Mutating a minibinder against an LprI family protein

A tryptophan on one of the target's helices was the landmark of the site, with a leucine and a loop phenylalanine nearby and charged residues around them. The target was a lysozyme inhibitor LprI family protein from Gammaproteobacteria, possibly a single domain of it, and the binder had 66 residues.

Target sequence: MNKVLFLLSLSLFTPLTMATADGPDYFRISSDNSIQMFEKMQDDSKLVLLVPPDTNGIKNLGCTGFVSLSEWQEMTEQERKTSKDSAWCHVSVHGQTGWILSKYLKEGNHISEKPSFSCNTAHPHEIEILICGNTELILLDNKLASVYQDAIAAAKTKPEGSEKAIRELKQKQISWIKVRNECWKEIGAKLNCSISKYKQRIEALQSEQVKPNNVTSNKN

Starting binder: RRRRRRRRRMRILRLTRAEAKEFATELMWDIWFGDEDPDEILKEAEIVKEALEETPDGEEVIIDFR

Co-folded model of the target and the binder:
Amino acid sequence: MNKVLFLLSLSLFTPLTMATADGPDYFRISSDNSIQMFEKMQDDSKLVLLVPPDTNGIKNLGCTGFVSLSEWQEMTEQERKTSKDSAWCHVSVHGQTGWILSKYLKEGNHISEKPSFSCNTAHPHEIEILICGNTELILLDNKLASVYQDAIAAAKTKPEGSEKAIRELKQKQISWIKVRNECWKEIGAKLNCSISKYKQRIEALQSEQVKPNNVTSNKN
Amino acid sequence: RRRRRRRRRMRILRLTRAEAKEFATELMWDIWFGDEDPDEILKEAEIVKEALEETPDGEEVIIDFR
């Protein structure tokens, strides 16, 4: 314990690093367009990810190009604009790290909820990045997963055609994922498109569970 | 509906010098990443700067945003 505290004391010889260098712990995307995350602090470096509007929960690993408040106060309007427009933030998104220009970032929030799929993969779809960074979509994804499993369970109980019904549910779910992911094309509306697709799919699956018993008038 | 800036302006803060410097750093992050008008944050920043300049070392920094 004393060795650990002594090592932490060495960190305290730069005691304001956590307080002055880091900025907010989390970001959100502040742009109507999807934003490029680059391997380096250069907009001609390798693209790591494309991060859609309304993505929150972006972990801040540290920004460059910031000046003290007193330095900022002494700058002209043009110097302030140049400083702000040229600053980069190191971030973590979907288990990958990279650099985003600070002008596309605003303070965000930690997101503790997880969807039914991994948010730490090498080649995520842009809509998967959005889902992982949005609490409403996470909750809808988990609701759909539950409703889908209920539909599979109901199909298993059919006296005839159980295997065919299961196969059709799985095929339709795979096709639906493609439909959901097409929301990347809805410029300025990727979030609303995604929410709508989830709600429609949940309702469709719930409707299918209700109608199979063919009981029209049971007064007993 | 209240704005974040309004809530700040209704306060008097009593801070150590280190806390006041940290508050100034947080104002910097509000300018960069906040939703408020940067020019309004800069007005608050001038108040903090003056309070720090007027406060002797070892004394509480008193920041009055009213």

Every structure and binding effect described here was predicted by computation, not measured.

In the starting model, the binder's helix 2 ran from target Leu69, past Trp72 and Phe66, to Leu105, Lys106 and Glu107. Its helix 3 reached target Leu69 and Gln73. Each round mutated the running best, initially the starting binder, and was compared with it.

Round 1. E22F, L27Y and A45E were made together. Binder Leu27 (helix 2) and Ala45 (helix 3) had both rested on target Leu69, while Glu22 (helix 2) had no lasting contact. The variant ranked worse and was dropped. The binder shifted, with Tyr27 only grazing Leu69, Glu45 lying against it and Phe22 unengaged, and binder Glu46 lost its hydrogen bond to target Gln73. Bulk or charge beside the leucine may have been costly, but the effects were not separable.

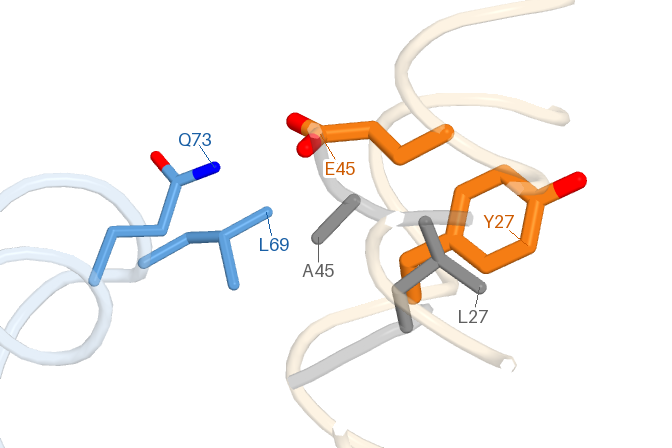
Binder mutations A45E and L27Y, with old side chains in gray and new ones in orange, beside target Leu69 and Gln73 in blue. Each close-up shows one of several predicted models, with close polar atoms joined by dashes; a bond that most other predictions lack is treated as absent in the text.

Round 2. E44D shortened a helix 3 side chain that had no regular partner on the target. The ranking hardly moved, and the running best stayed. Asp44 kept the charge and likewise found no partner, although binder Trp32 lost touch with target Ala87.

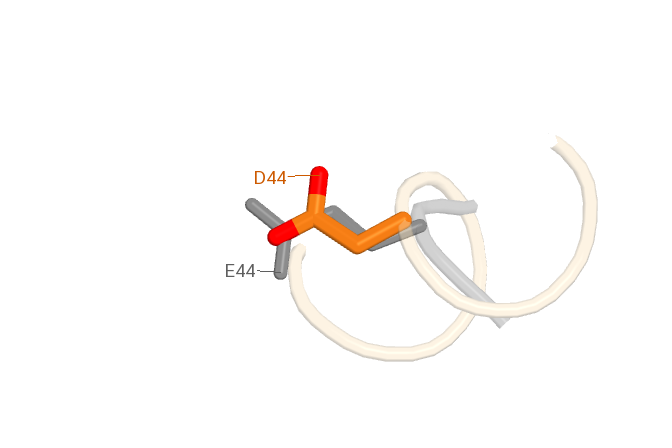
Binder mutation E44D, with no target residue near enough to draw.

Round 3. W32L replaced the helix 2 tryptophan that had lain against target Phe66, Trp72, Ser83, Lys84, Ala87 and Ser102. The modelled interface improved, making this the running best. Leu32 retained Phe66, Trp72 and Lys84, and the binder moved so that its Trp29 reached target Asp22. A smaller nonpolar side chain may have let the helix settle better, even while touching less of the target.

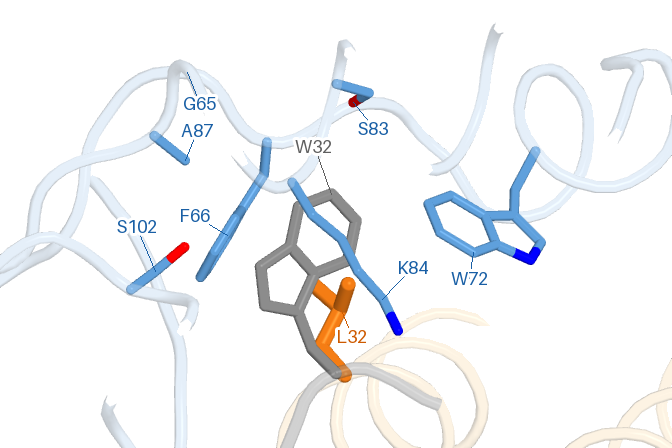
Binder mutation W32L among target Phe66, Trp72, Ser83, Lys84, Ala87 and Ser102.

Round 4. P38E changed a proline early in helix 3 that had made no persistent contact. The mutation was predicted to boost binding and was carried forward. Glu38 formed a hydrogen bond with target Trp72 and a salt bridge with Lys84. A carboxylate can pair with both an indole NH and a lysine amine, which probably explained the gain.

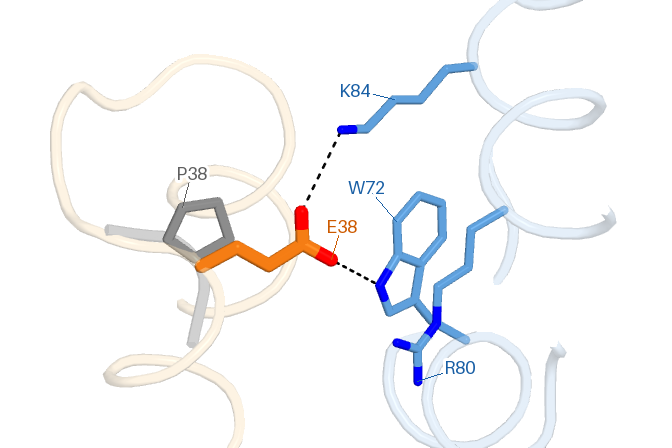
Binder mutation P38E with target Trp72, Arg80 and Lys84.

Round 5. R9E reversed the charge of a helix 1 residue that had not engaged the target. The calculation was indifferent, and Arg9 stayed. Glu9 also remained outside the interface, and a closer approach of binder Asp30 to the similarly charged target Glu107 carried no evident cost.

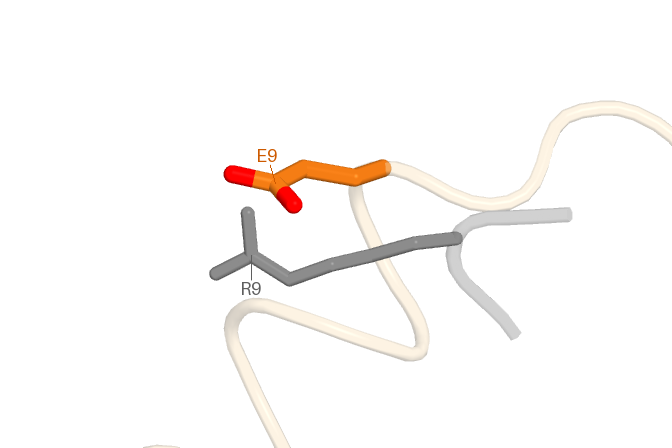
Binder mutation R9E, too far from the target for any of its residues to appear.

Round 6. A24I enlarged a helix 2 alanine that had touched target Leu69. The change was computed to be unfavorable and was set aside. Ile24 still met Leu69, and binder Glu38 gained a salt bridge to target Arg80, but binder Ala45 lost its packing and backbone hydrogen bond with target Gln73. The branched side chain may have nudged helix 3 out of place.

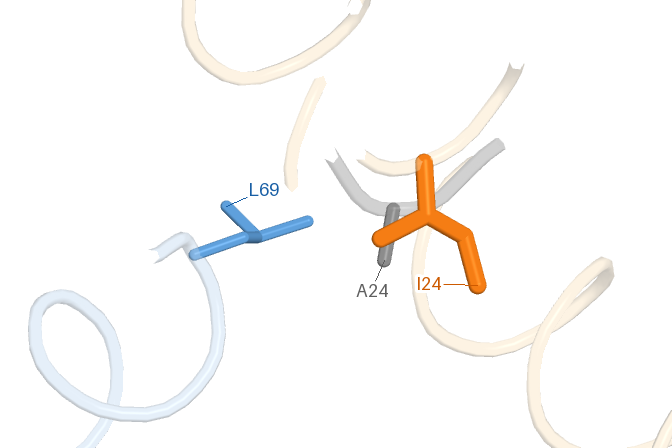
Binder mutation A24I beside target Leu69.

Round 7. R1H, E38A and A45G were combined. The binder's terminal Arg1 had no stable partner, Glu38 had held target Trp72 and Lys84, and Ala45 had touched target Leu69 and Gln73. The modelled interface deteriorated, so none was kept. His1 brushed target Asp25, Ala38 made no lasting contact, and Gly45 retained only the backbone hydrogen bond to Gln73. Losing the carboxylate was a plausible cost given round 4, though it was not isolated here.

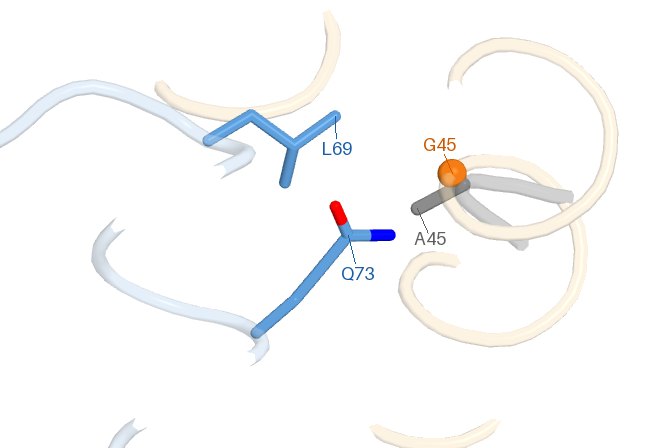
Binder mutation A45G with target Leu69 and Gln73.

Round 8. D37P altered the loop before helix 3, where the aspartate had no sustained target contact. Predicted binding was essentially unchanged, as was the running best. Pro37 made no contact either, and the loop appeared to tolerate the stiffer residue.

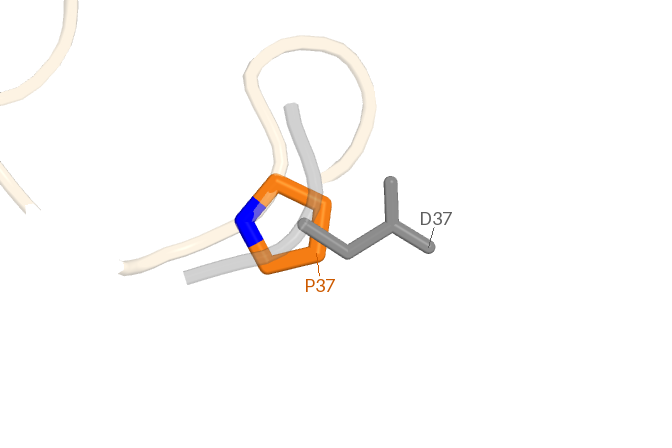
Binder mutation D37P, with no target residue within drawing range.

Round 9. L32Y replaced the leucine lying against target Phe66 and Trp72. The calculation strongly disfavored it, and Leu32 stayed. Tyr32 touched target Phe66, Lys84 and Ala87 and hydrogen-bonded to Ser83, but left Trp72. Binder Met28 reached target Ser68, while binder Leu27 lost Leu69, and binder Glu38 and Ala45 lost their hydrogen bonds to Trp72 and Gln73, respectively. Accommodating the long, polar-tipped ring may have pulled the binder off the target's helix.

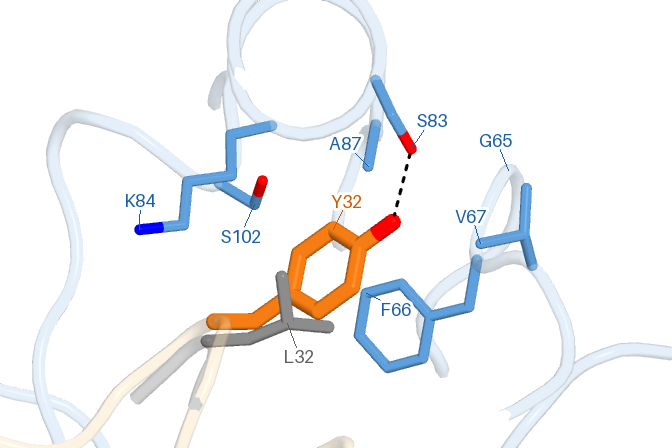
Binder mutation L32Y among target Phe66, Ser83, Lys84 and Ala87.

Round 10. L27Q, L32Y and L42M replaced three binder leucines. Leu27 had contacted target Leu69, Leu32 had met Phe66 and Trp72, and Leu42 (helix 3) had skimmed Trp72, Gln73 and Arg80. This set ranked far worse and was discarded. Met42 settled on Trp72 and Gln73, Gln27 scarcely reached Leu69, and Tyr32 again bonded to target Ser83, now keeping Trp72. Round 9 made the tyrosine a likely contributor, so its cost probably went beyond losing Trp72.

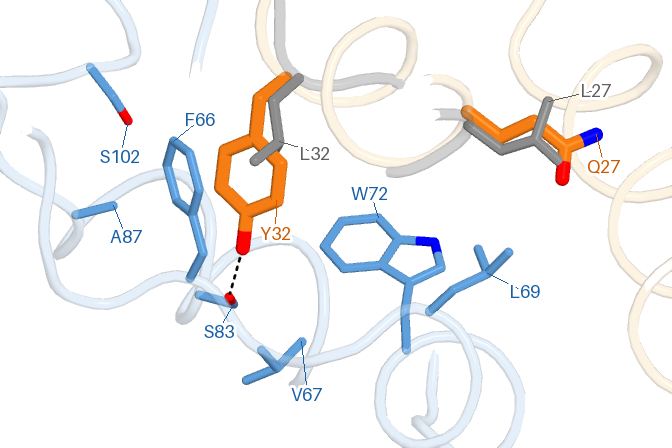
Binder mutations L32Y and L27Q with target Phe66, Leu69, Trp72 and Ser83.

Round 11. L27Y was tried alone, replacing the leucine against target Leu69. It was predicted to diminish binding and was not adopted. Tyr27 kept that contact and binder Met28 reached target Ser68, but binder Ala45 and Glu46 both lost their hold on target Gln73. As in round 6, added bulk near Leu69 seemed to disturb helix 3.

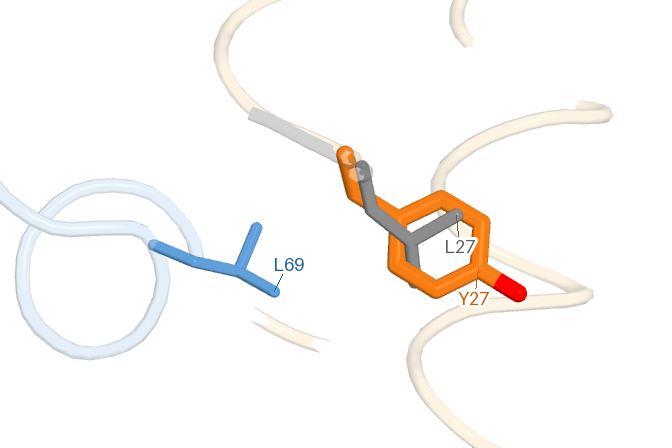
Binder mutation L27Y next to target Leu69.

Round 12. A24I, L32F and L52V came together. Binder Ala24 had touched target Leu69, Leu32 had touched Phe66 and Trp72, and Leu52 (helix 3) had no regular contact. The calculation favored the combination, which became the running best. Phe32 lay against target Trp72, Lys84 and Ala87, with a backbone hydrogen bond to Lys106. Binder Thr25 and Met28 gained Phe66, and Met28 also reached Ser68. Ile24 only grazed Leu69, Val52 stayed unengaged, and binder Leu27 and Ala45 lost target Leu69 and Gln73, respectively. A ring smaller than tryptophan's and lacking tyrosine's hydroxyl may have suited position 32, but L32F was never tested alone.

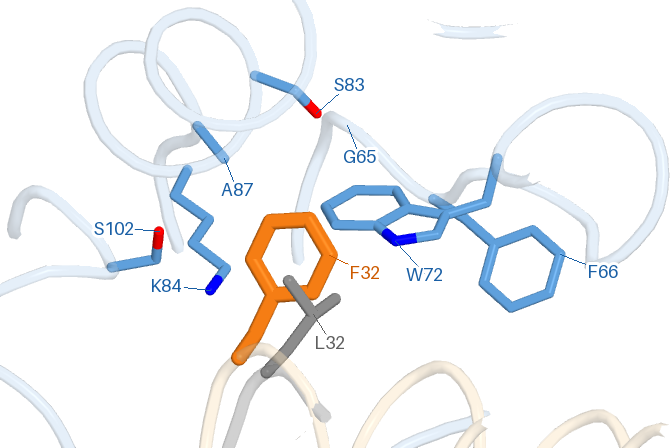
Binder mutation L32F among target Phe66, Trp72, Lys84 and Ala87.

Round 13. R9E, I31V and I63V were applied. Binder Ile31 (helix 2) had leaned on target Trp72, whereas Arg9 and Ile63 (strand 2) had no lasting contacts. The result was computed to be unfavorable, and the running best stood. Val31 touched Trp72 and Lys84. Target Phe66 traded binder Thr25 and Met28 for Phe32 and Phe33, target Ser68 lost Met28, and target Leu69 regained Ile24. These exchanges did not clearly explain the decline.

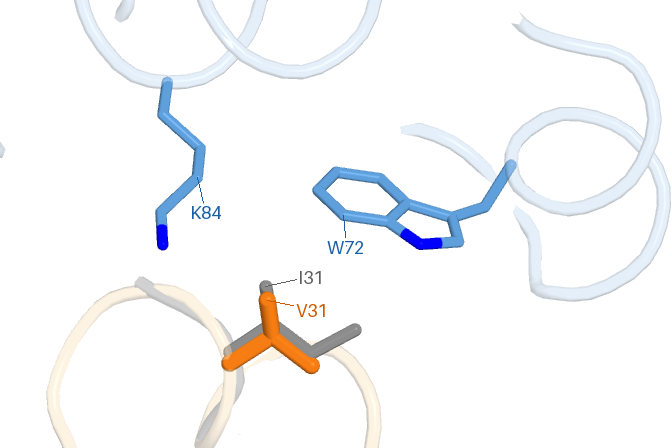
Binder mutation I31V with target Trp72 and Lys84.

Round 14. M28S, F32L and A45F were introduced. Binder Met28 (helix 2) had spanned target Phe66, Ser68, Leu69 and Trp72; Phe32 had engaged Trp72, Lys84, Ala87 and Lys106; and Ala45 had touched Leu69. The modelled interface deteriorated, and the set was dropped. In a shifted pose, Ser28 kept only Leu69, Leu32 met Phe66 and Lys84, and Phe45 covered Leu69, Ser70 and Gln73. Positions 28 and 32 had both left Trp72, a plausible cost that could not be assigned to one mutation.

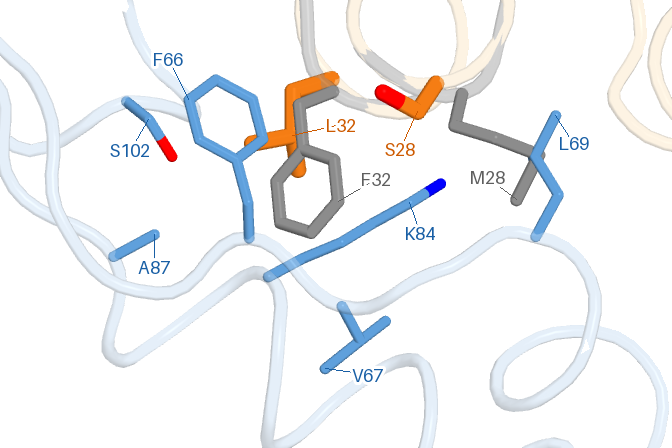
Binder mutations F32L and M28S near target Phe66, Leu69, Lys84 and Ala87, with the old binder laid onto the new pose.

Round 15. T25R replaced a helix 2 threonine resting on target Phe66. The variant ranked about level, so Thr25 was retained. Arg25 kept Phe66 and formed a salt bridge with target Asp22, but binder Glu22 also came near that aspartate. Attraction and repulsion may have cancelled.

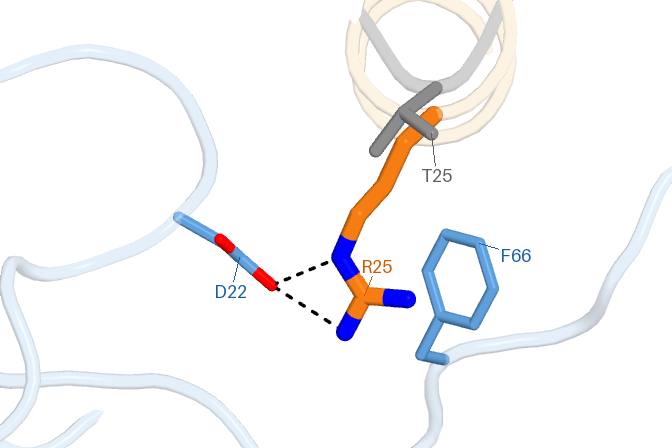
Binder mutation T25R beside target Asp22 and Phe66.

The overall best was the round 12 design, carrying A24I, W32F, P38E and L52V relative to the start. It ranked far better than the starting binder, and its interface was predicted with confidence.

Final binder: RRRRRRRRRMRILRLTRAEAKEFITELMWDIFFGDEDEDEILKEAEIVKEAVEETPDGEEVIIDFR

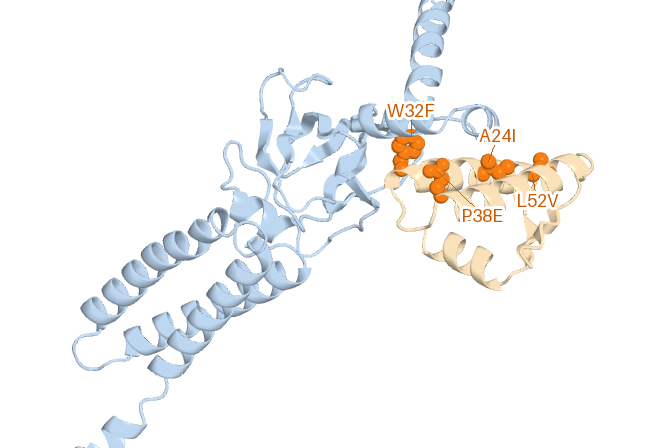
The final complex, with the target in pale blue, the binder in pale orange and side chains that differ from the start as orange spheres.

The predictions favored a nonpolar face on binder helix 2, with Met28, Ile31 and Phe32 around target Trp72. Binder Trp29 lay on target Phe66, Phe33 packed among target Pro24, Phe27 and Leu105 with a backbone bond to Glu107, and Asp35 paired with target Arg28, although these three binder positions were never varied. Position 32 fared best with a medium-sized hydrocarbon side chain: leucine or, in combination, phenylalanine. Position 38 favored glutamate facing target Trp72, Arg80 and Lys84. The calculation disfavored tyrosine at binder position 32 most strongly, and also tyrosine at 27 and every set that replaced Ala45. Isoleucine at 24 was disfavored alone despite appearing in the final design, so added bulk near target Leu69 called for caution.